# Side-chain replacements in a minibinder against a heme NO-binding domain protein

The starting design is a helical minibinder of 66 residues, directed at a heme NO-binding domain-containing protein from Burkholderiales.

Target sequence: MYGLVNRAIEQLVIASKGDIAWERVCLHAGISSDGFIAMCPYDDDITYRLVEAVSVELSITQTQVLEAFGEYWVLYTADEGYGELLDAGGNDLREFLGNLNLMHGRVEGIFTQMKLPRFRVEDIRPGEFLLHYDSERPTLAPMVIGLVRGLAKRFRQTVHVERLLSAGDIAPGHAVFMVIEKSHAQTEEQ

Starting design: GEEERLRRFARKAVEFARRWVYLFEDGANPELEAFFESLERKAEDPSQWAEVFDLLSDRLREYADR

Predicted structure:
């Protein structure tokens, strides 16, 4: 994974428990505190060791770490001045996810050896859709729950997100999430 | 003015797209790097903005035209 992923994990830990907690995470993971270069690739094992170490430091499961990371990723990205861009990417969560899926398809189609995940939206009824996540990294499926929650917050929507089926029940690398849109948080904020 | 605003918007669109793609990319890919470097150059050139936005999202071109 690129170093920007590991840097976002670092910032999640610092925001949650401070710099000393991050030092404990690095010690547990066997990672140098020299930091990460955002656009440099790192072995995926480094990221998985960080997730395990963070689960110990925060006293939560690795699944919960991945969910928290996904939500923080949206916050981390949006706080760098991308708010206007998120608004332009769609009017709501459902539209943004569809546009992200289209972008991944266009980028993947340019390169013969790249595989990006797909985020196919299937409408069930007004305010309710399925999100189909197809990826070669099925262990990252909990992160998608976090990404959806973070995006919903950015669009000021309250949602319920849950995984419906295990990868073993459909196909390897395929996950399905139920997304139920609740009343708009805009009314509660105004 | 508006050209400066749209240039900043085009730069941010490319940067945002790179971050989302790189969240899921698992290694060094020189073709992907060259692709995003090309988009960064096109983001500086107003005559290329429509192409940049169309590669990233149908919505971004409509938004930029406002």
């Amino acid at each position: 994974m690129y170093g920007l992923v590991n840097r976002a994990i670092e910032q999640l830990v610092i925001a949650s428990k401070g710099d000393i907690a991050w030092e404990r995470v690095c010690l547990h993971a066997g990672i140098s505190s020299d930091g990460f270069i955002a656009m440099c690739p790192y072995d995926d094992d480094i990221t998985y060791r960080l997730v395990e170490a963070v689960s110990v430091e925060l006293s939560i499961t690795q699944t919960q770490v991945l969910e928290a990371f996904g939500e923080y990723w949206v916050l981390y990205t949006a706080d760098e001045g991308y708010g206007e861009l998120l608004d332009a990417g769609g009017n709501d969560l459902r539209e943004f996810l569809g546009n992200l899926n289209l972008m991944h398809g266009r980028v993947e189609g340019i390169f013969t050896q790249m595989k990006l995940p797909r985020f196919r939206v299937e409408d069930i009824r007004p305010g309710e859709f399925l999100l189909h996540y197809d990826s070669e990294r099925p262990t990252l499926a909990p992160m998608v729950i976090g990404l959806v929650r973070g995006l919903a917050k950015r669009f000021r929507q309250t949602v319920h997100v849950e995984r419906l089926l295990s990868a073993g029940d459909i196909a390897p690398g395929h996950a399905v999430f139920m997304v139920i849109e609740k009343s708009h948080a805009q009314t509660e904020e105004q | 003015g508006e050209e400066e605003r749209l240039r900043r918007f085009a730069r941010k669109a490319v940067e945002f797209a790179r971050r989302w793609v790189y969240l899921f990319e698992d290694g060094a890919n020189p073709e992907l790097e060259a692709f995003f470097e090309s988009l960064e150059r096109k983001a500086e050139d107003p005559s290329q903005w429509a192409e940049v936005f169309d590669l990233l999202s149908d919505r971004l071109r409509e938004y930029a035209d406002r």

The binder's first helix lays F16, W20, L23 and F24 against a largely nonpolar target surface that includes W73, L85, L100, M143 and L147. Its second helix covers target I110 and F111, and its fourth lies along target E84 to N91.

All structures and effects on binding here come from computation, and nothing has been measured. Each step makes replacements in the binder's parent sequence, meaning the best design up to that point.

## 1. F9->L and L23->T

Binder F9 rests on target E84 and L85, while binder L23 sits among target F69, W73, M143 and L147. Together the replacements are predicted to weaken binding greatly, and no reliable complex emerges. Both shrink a nonpolar side chain, and threonine brings a hydroxyl into oily surroundings, but either could be responsible.

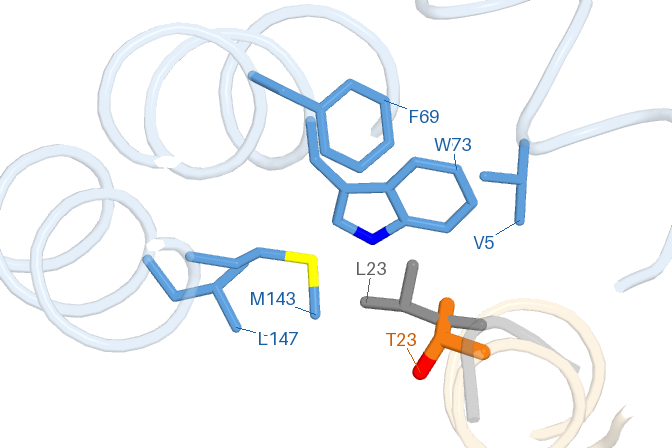
L23->T overlaid on the parent's pose near target F69, W73, M143 and L147, with the old side chain gray, the new one orange and target residues blue. These views use one predicted model apiece and draw its polar contacts as dashes; only those that persist from model to model count as bonds in the text.

## 2. R59->K

Binder R59 touches target G90, hydrogen-bonds to N91 and forms a salt bridge with E95. The lysine variant is a far poorer predicted binder, with no dependable placement on the target. Lysine keeps the positive charge, and the contacts do not explain so large a loss.

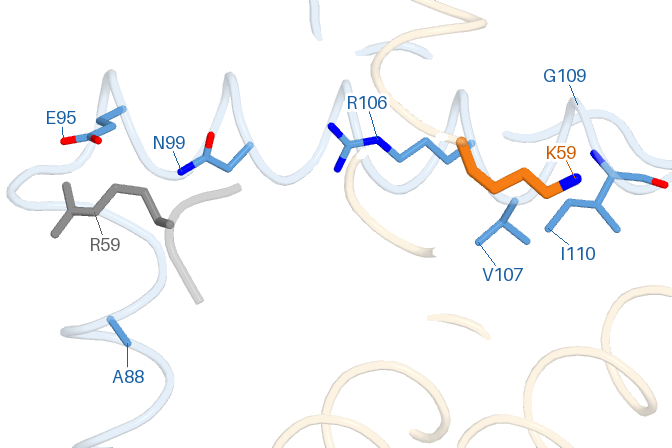
R59->K overlaid on the parent's pose near target A88, E95 and N99.

## 3. R19->M, E25->N and R59->Y

Binder R19 pairs with target E80 and both hydrogen-bonds to and leans on Y82. Binder E25 touches target Y2, and binder R59 reaches target G90, N91 and E95. Computed binding is essentially unchanged, so the parent sequence stays.

M19 meets target L4, M39, W73 and Y82, N25 only grazes the surface, and Y59 lies on target G89, N99 and M103. New nonpolar contacts may offset the lost polar ones. The salt bridge to target E95 appears dispensable, at least in this combination.

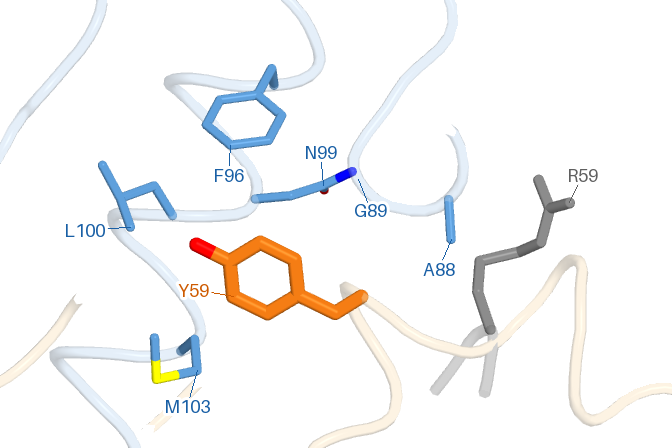
R59->Y near target G89, N99 and M103, with the old binder overlaid on the new pose.

## 4. E15->G and L23->Y

Binder E15 lies against target Y82 and hydrogen-bonds to it, and binder L23 occupies the pocket lined by target F69 and W73. The pair is predicted to be very damaging, leaving the binder's position uncertain. Glycine may loosen the helix and tyrosine may crowd the pocket, though this step cannot separate the two.

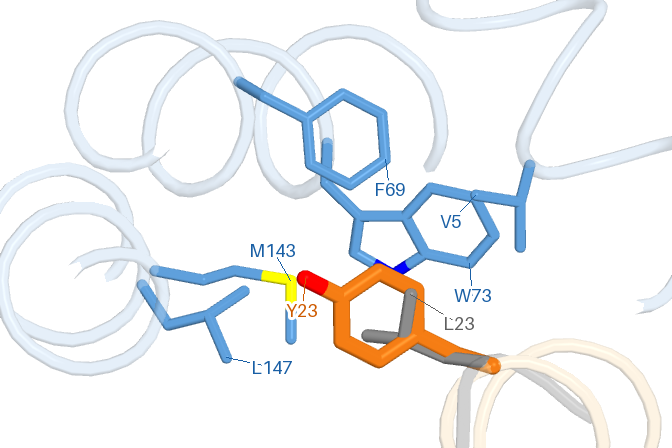
L23->Y overlaid on the parent's pose near target V5, F69, W73 and M143.

## 5. L23->Y

Here the leucine that contacts target F69, W73, M143 and L147 is replaced alone. Computed binding goes down sharply, again without a credible pose. Tyrosine is therefore enough to account for a loss like that in step 4. Its rigid ring and hydroxyl probably fit poorly in a space suited to a compact aliphatic group.

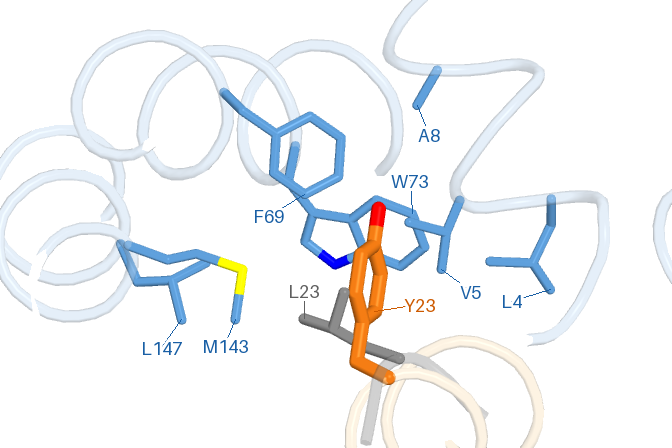
L23->Y overlaid on the parent's pose near target L4, F69, W73 and L147.

## 6. F24->M

Binder F24 nestles against target H104, P117, F119 and M143, and its backbone hydrogen-bonds to R137. Methionine is predicted to be very harmful, and the complex cannot be modelled with confidence. Since methionine is also nonpolar, the site seems to need the particular size and flat shape of a phenyl ring.

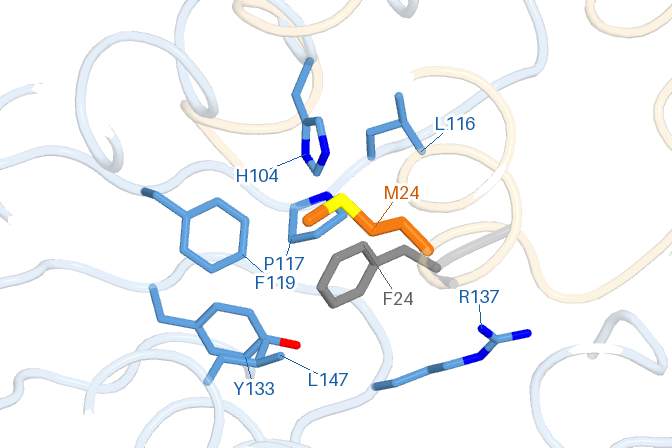
F24->M overlaid on the parent's pose near target H104, P117, F119 and R137.

## 7. W20->H, L23->Y and L56->Y

Binder W20 contacts target W73, L100 and L147, binder L23 fills the adjoining pocket, and binder L56 only brushes target M103 and R106. This variant is a much poorer predicted binder and has no trustworthy pose. Histidine offers less nonpolar surface than tryptophan, but L23->Y is severe by itself, so little can be learned about the other two replacements.

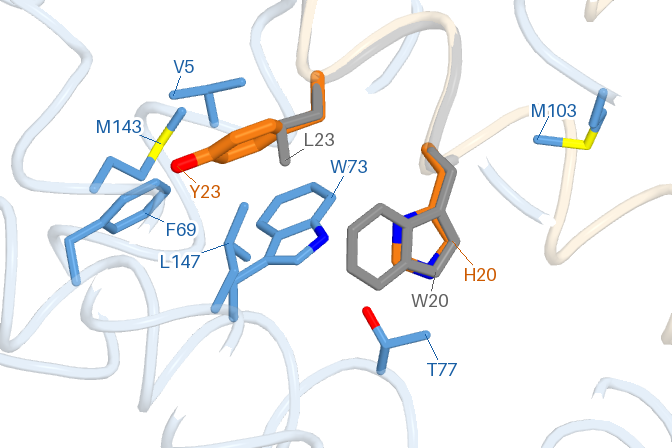
W20->H and L23->Y overlaid on the parent's pose near target F69, W73, T77 and L147.

## 8. R19->M

Binder R19, with its salt bridge to target E80 and hydrogen bond to Y82, is now replaced on its own. The change is predicted to strengthen binding, and the variant becomes the parent sequence.

M19 packs against target W73, T77 and Y82, and the backbone of binder W20 gains a hydrogen bond to target H104. A flexible nonpolar chain probably suits these aromatic neighbors better than a charged one. In step 3, one or both of the accompanying replacements may have cancelled this benefit.

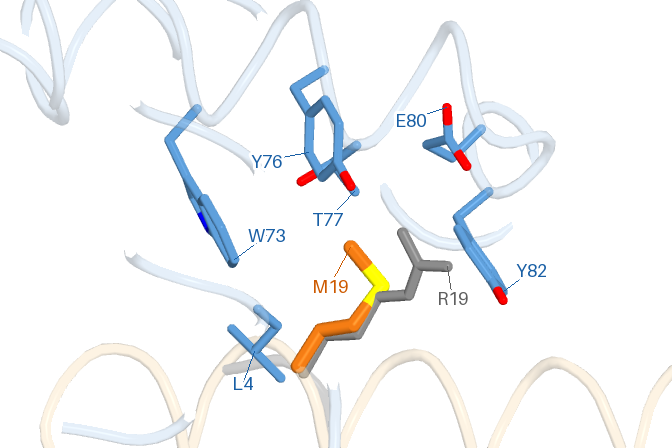
R19->M near target W73, T77, E80 and Y82.

## 9. L23->M, D26->N and N29->S

Binder L23 sits in its nonpolar pocket, and binder D26 forms a salt bridge with target R137 while lying near the like-charged D44. Binder N29 makes a backbone hydrogen bond to target Y2. Computed binding goes down, and the replacements are dropped.

M23 keeps target W73, M143 and L147 but loses F69, while N26 and S29 hardly reach the target. Binder F16 and M19 also part from target T77. Poorer pocket filling and the lost polar contacts could each contribute.

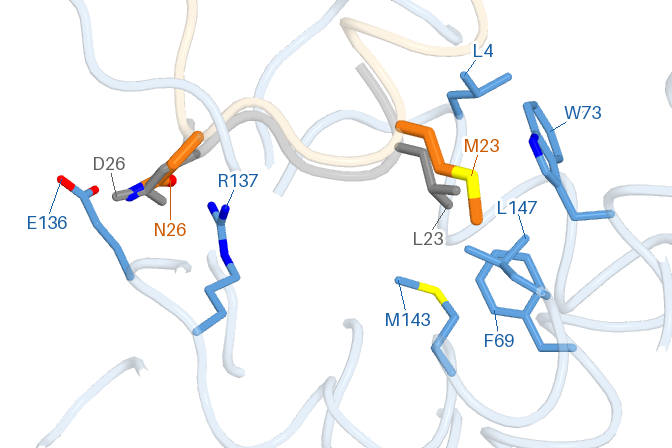
L23->M and D26->N near target F69, W73, R137 and M143.

## 10. S57->F and L60->F

Binder S57, in a loop, makes only glancing contact with target A88, N99 and R106, and binder L60 rests on target L85. The two phenylalanines are predicted to be advantageous, and both enter the parent sequence.

F57 spreads across target G89, F96, N99, L100 and M103, while F60 covers L85 and A88. Target R106 gains hydrogen bonds from the backbone of binder D54 and L56 but loses its salt bridge to binder D58. Covering an underused nonpolar patch is the likely benefit, although neither replacement is tested alone.

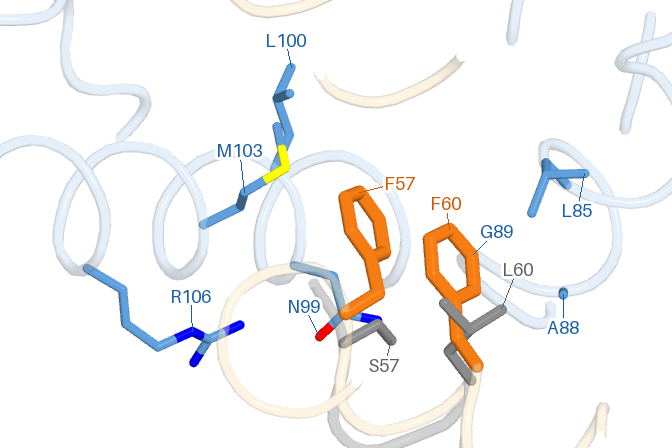
S57->F and L60->F near target L85, A88, L100 and M103.

## 11. L23->Q, F24->W and E33->Q

Binder L23 and F24 occupy neighboring sites that share target M143 and L147, and binder E33 hydrogen-bonds to target Y2. The set is predicted to weaken binding severely, with no well-defined complex. Burying a polar amide at position 23 or forcing a larger ring into position 24 could each be costly, but their shares are unknown.

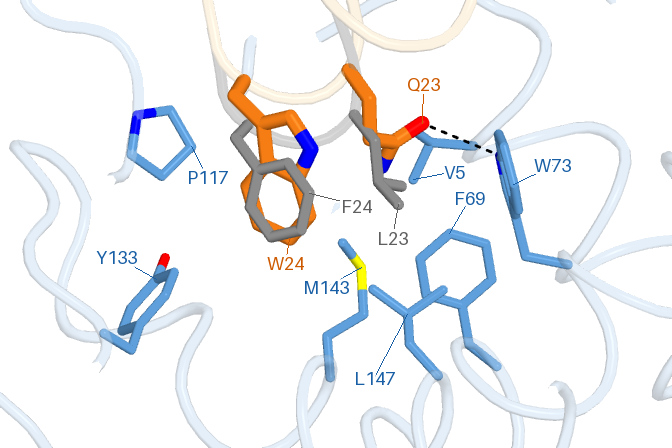
F24->W and L23->Q overlaid on the parent's pose near target F69, W73, P117 and Y133.

## 12. E31->K, F57->Y and Y63->A

Binder E31 touches target F111, binder F57 covers the patch around target F96 and L100, and binder Y63 lies on target E84 and A88. Computed binding falls a long way.

K31 still touches target F111, but Y57 retains only G89 and N99, and A63 scarcely meets A88. Binder E33 also loses its hydrogen bond to target Y2. Reduced packing at positions 57 and 63 is a plausible cause.

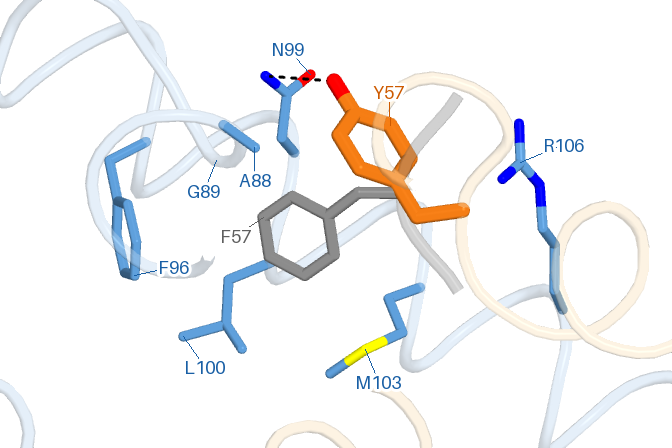
F57->Y near target G89, F96, N99, L100 and M103.

## 13. L23->K, F35->Y and F60->M

Binder L23 is enclosed by nonpolar residues, binder F35 lies on target V107, I110 and F111, and binder F60 covers target L85 and A88. The result is a far poorer predicted binder whose placement is unresolved. A buried lysine charge is the leading suspect, though the other replacements cannot be cleared.

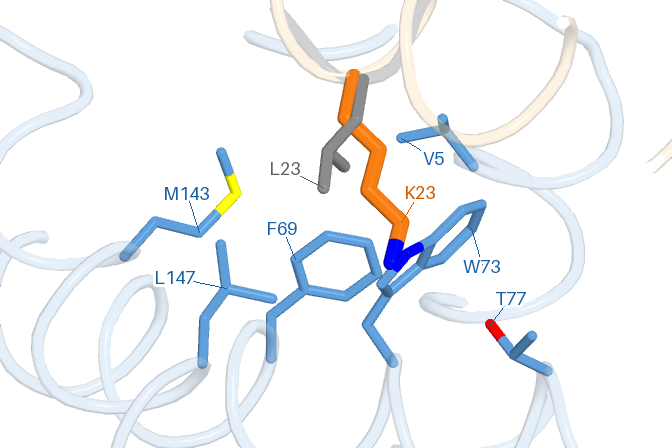
L23->K overlaid on the parent's pose near target F69, W73, M143 and L147.

## 14. F57->Y

This step adds only a hydroxyl to binder F57, whose ring contacts target G89, F96, N99, L100 and M103. The addition is predicted to be very harmful.

Y57 keeps the other neighbors but loses target F96. Backbone hydrogen bonds from binder W20 to target H104, and from binder D54 and L55 to target R106, disappear, although the salt bridge between binder D58 and target R106 returns. The hydroxyl probably keeps the ring from seating fully, which could also explain much of step 12.

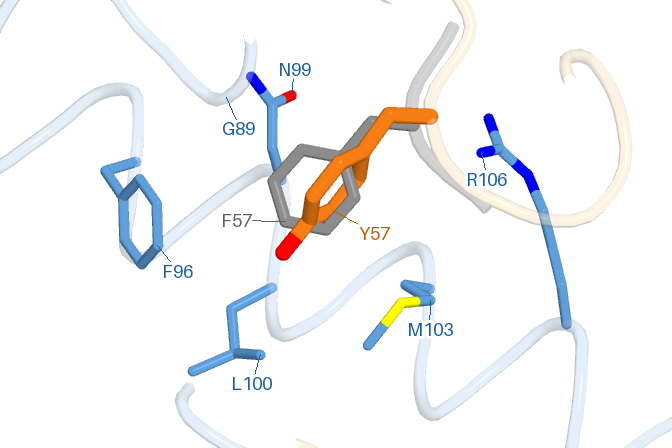
F57->Y near target F96, L100, M103 and R106.

## 15. G27->K, F35->W and R59->S

Binder G27 skims target M1, P41, Y42 and D44, and binder F35 rests on target V107, I110 and F111. Binder R59 engages target A88, G90, N91 and E95. Computed binding goes up, and all three replacements pass into the parent sequence.

K27 makes a backbone hydrogen bond to target Y2, and W35 sets a larger ring on the same patch. S59 hydrogen-bonds to target N99 and to the backbone of A88 and G89, while binder W20 gains a hydrogen bond to target T77. These short polar links and the broader ring may outweigh the lost salt bridge to target E95, but no single replacement can be credited.

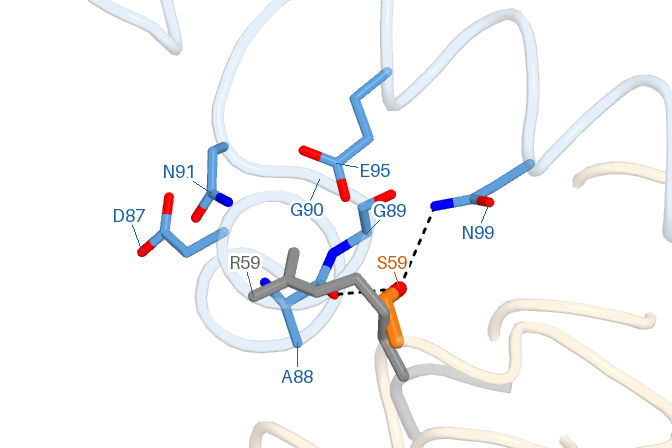
R59->S near target A88, G89, E95 and N99.

## 16. A17->G and D26->E

Binder A17 touches target M103, and binder D26 pairs with target R137 close to D44. The replacements are predicted to be tolerated without clear gain, and are not kept.

E26 preserves the salt bridge and adds hydrogen bonds to target Y48 and the backbone of M1, but remains near the negative D44. G17 largely gives up target M103, which binder V21 now contacts. Small gains and losses may balance.

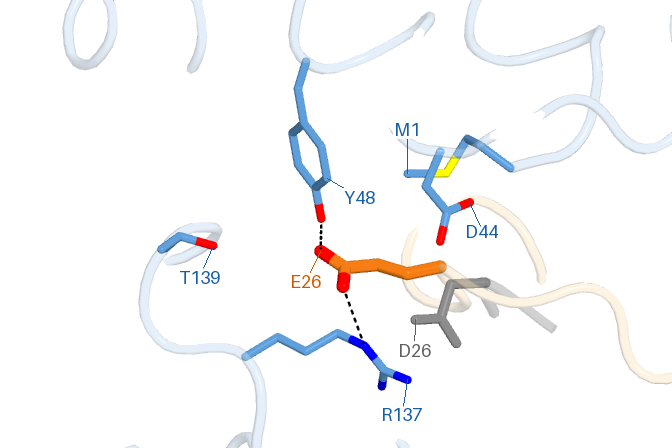
D26->E near target M1, D44, Y48 and R137.

## The resulting design

The best design comes from step 15 and carries R19->M, G27->K, F35->W, S57->F, R59->S and L60->F. It is a far better predicted binder than the starting design, and its interface is modelled with confidence.

Final sequence: GEEERLRRFARKAVEFARMWVYLFEDKANPELEAWFESLERKAEDPSQWAEVFDLLFDSFREYADR

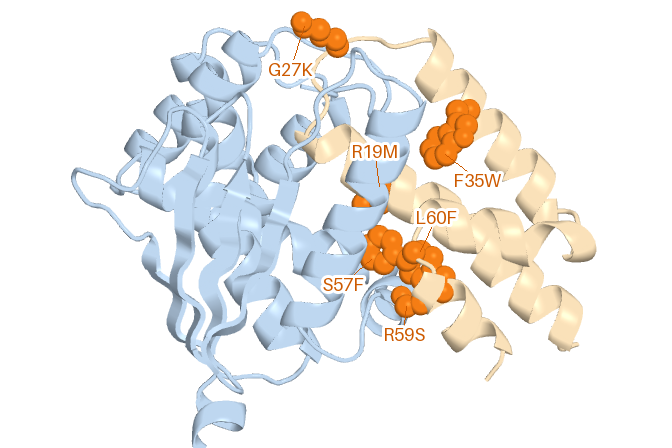
The whole final complex, with the target pale blue, the binder pale orange and side chains that differ from the start as orange spheres.

## What the predictions favor

The predictions favor a nonpolar core on the binder's first helix: leucine at position 23 against target F69 and W73, phenylalanine at 24 against target P117 and F119, and methionine over arginine at 19. Binder F16 and W20 make broad contacts beside them, though neither is varied alone. A second anchor is phenylalanine at 57, against target F96, L100 and M103.

With evidence only from combined replacements, the predictions also favor large aromatic side chains at binder positions 35 and 60, a small hydrogen-bonding serine at 59, lysine at 27, and an acidic residue at 26 facing target R137.

The clearest things to avoid are tyrosine at binder positions 23 or 57, methionine at 24 and lysine at 59, each of which alone greatly weakens predicted binding. Every variant with a polar or charged residue at 23 also fares badly. Close shape matching appears to matter here, since even chemically similar side chains can be poor substitutes.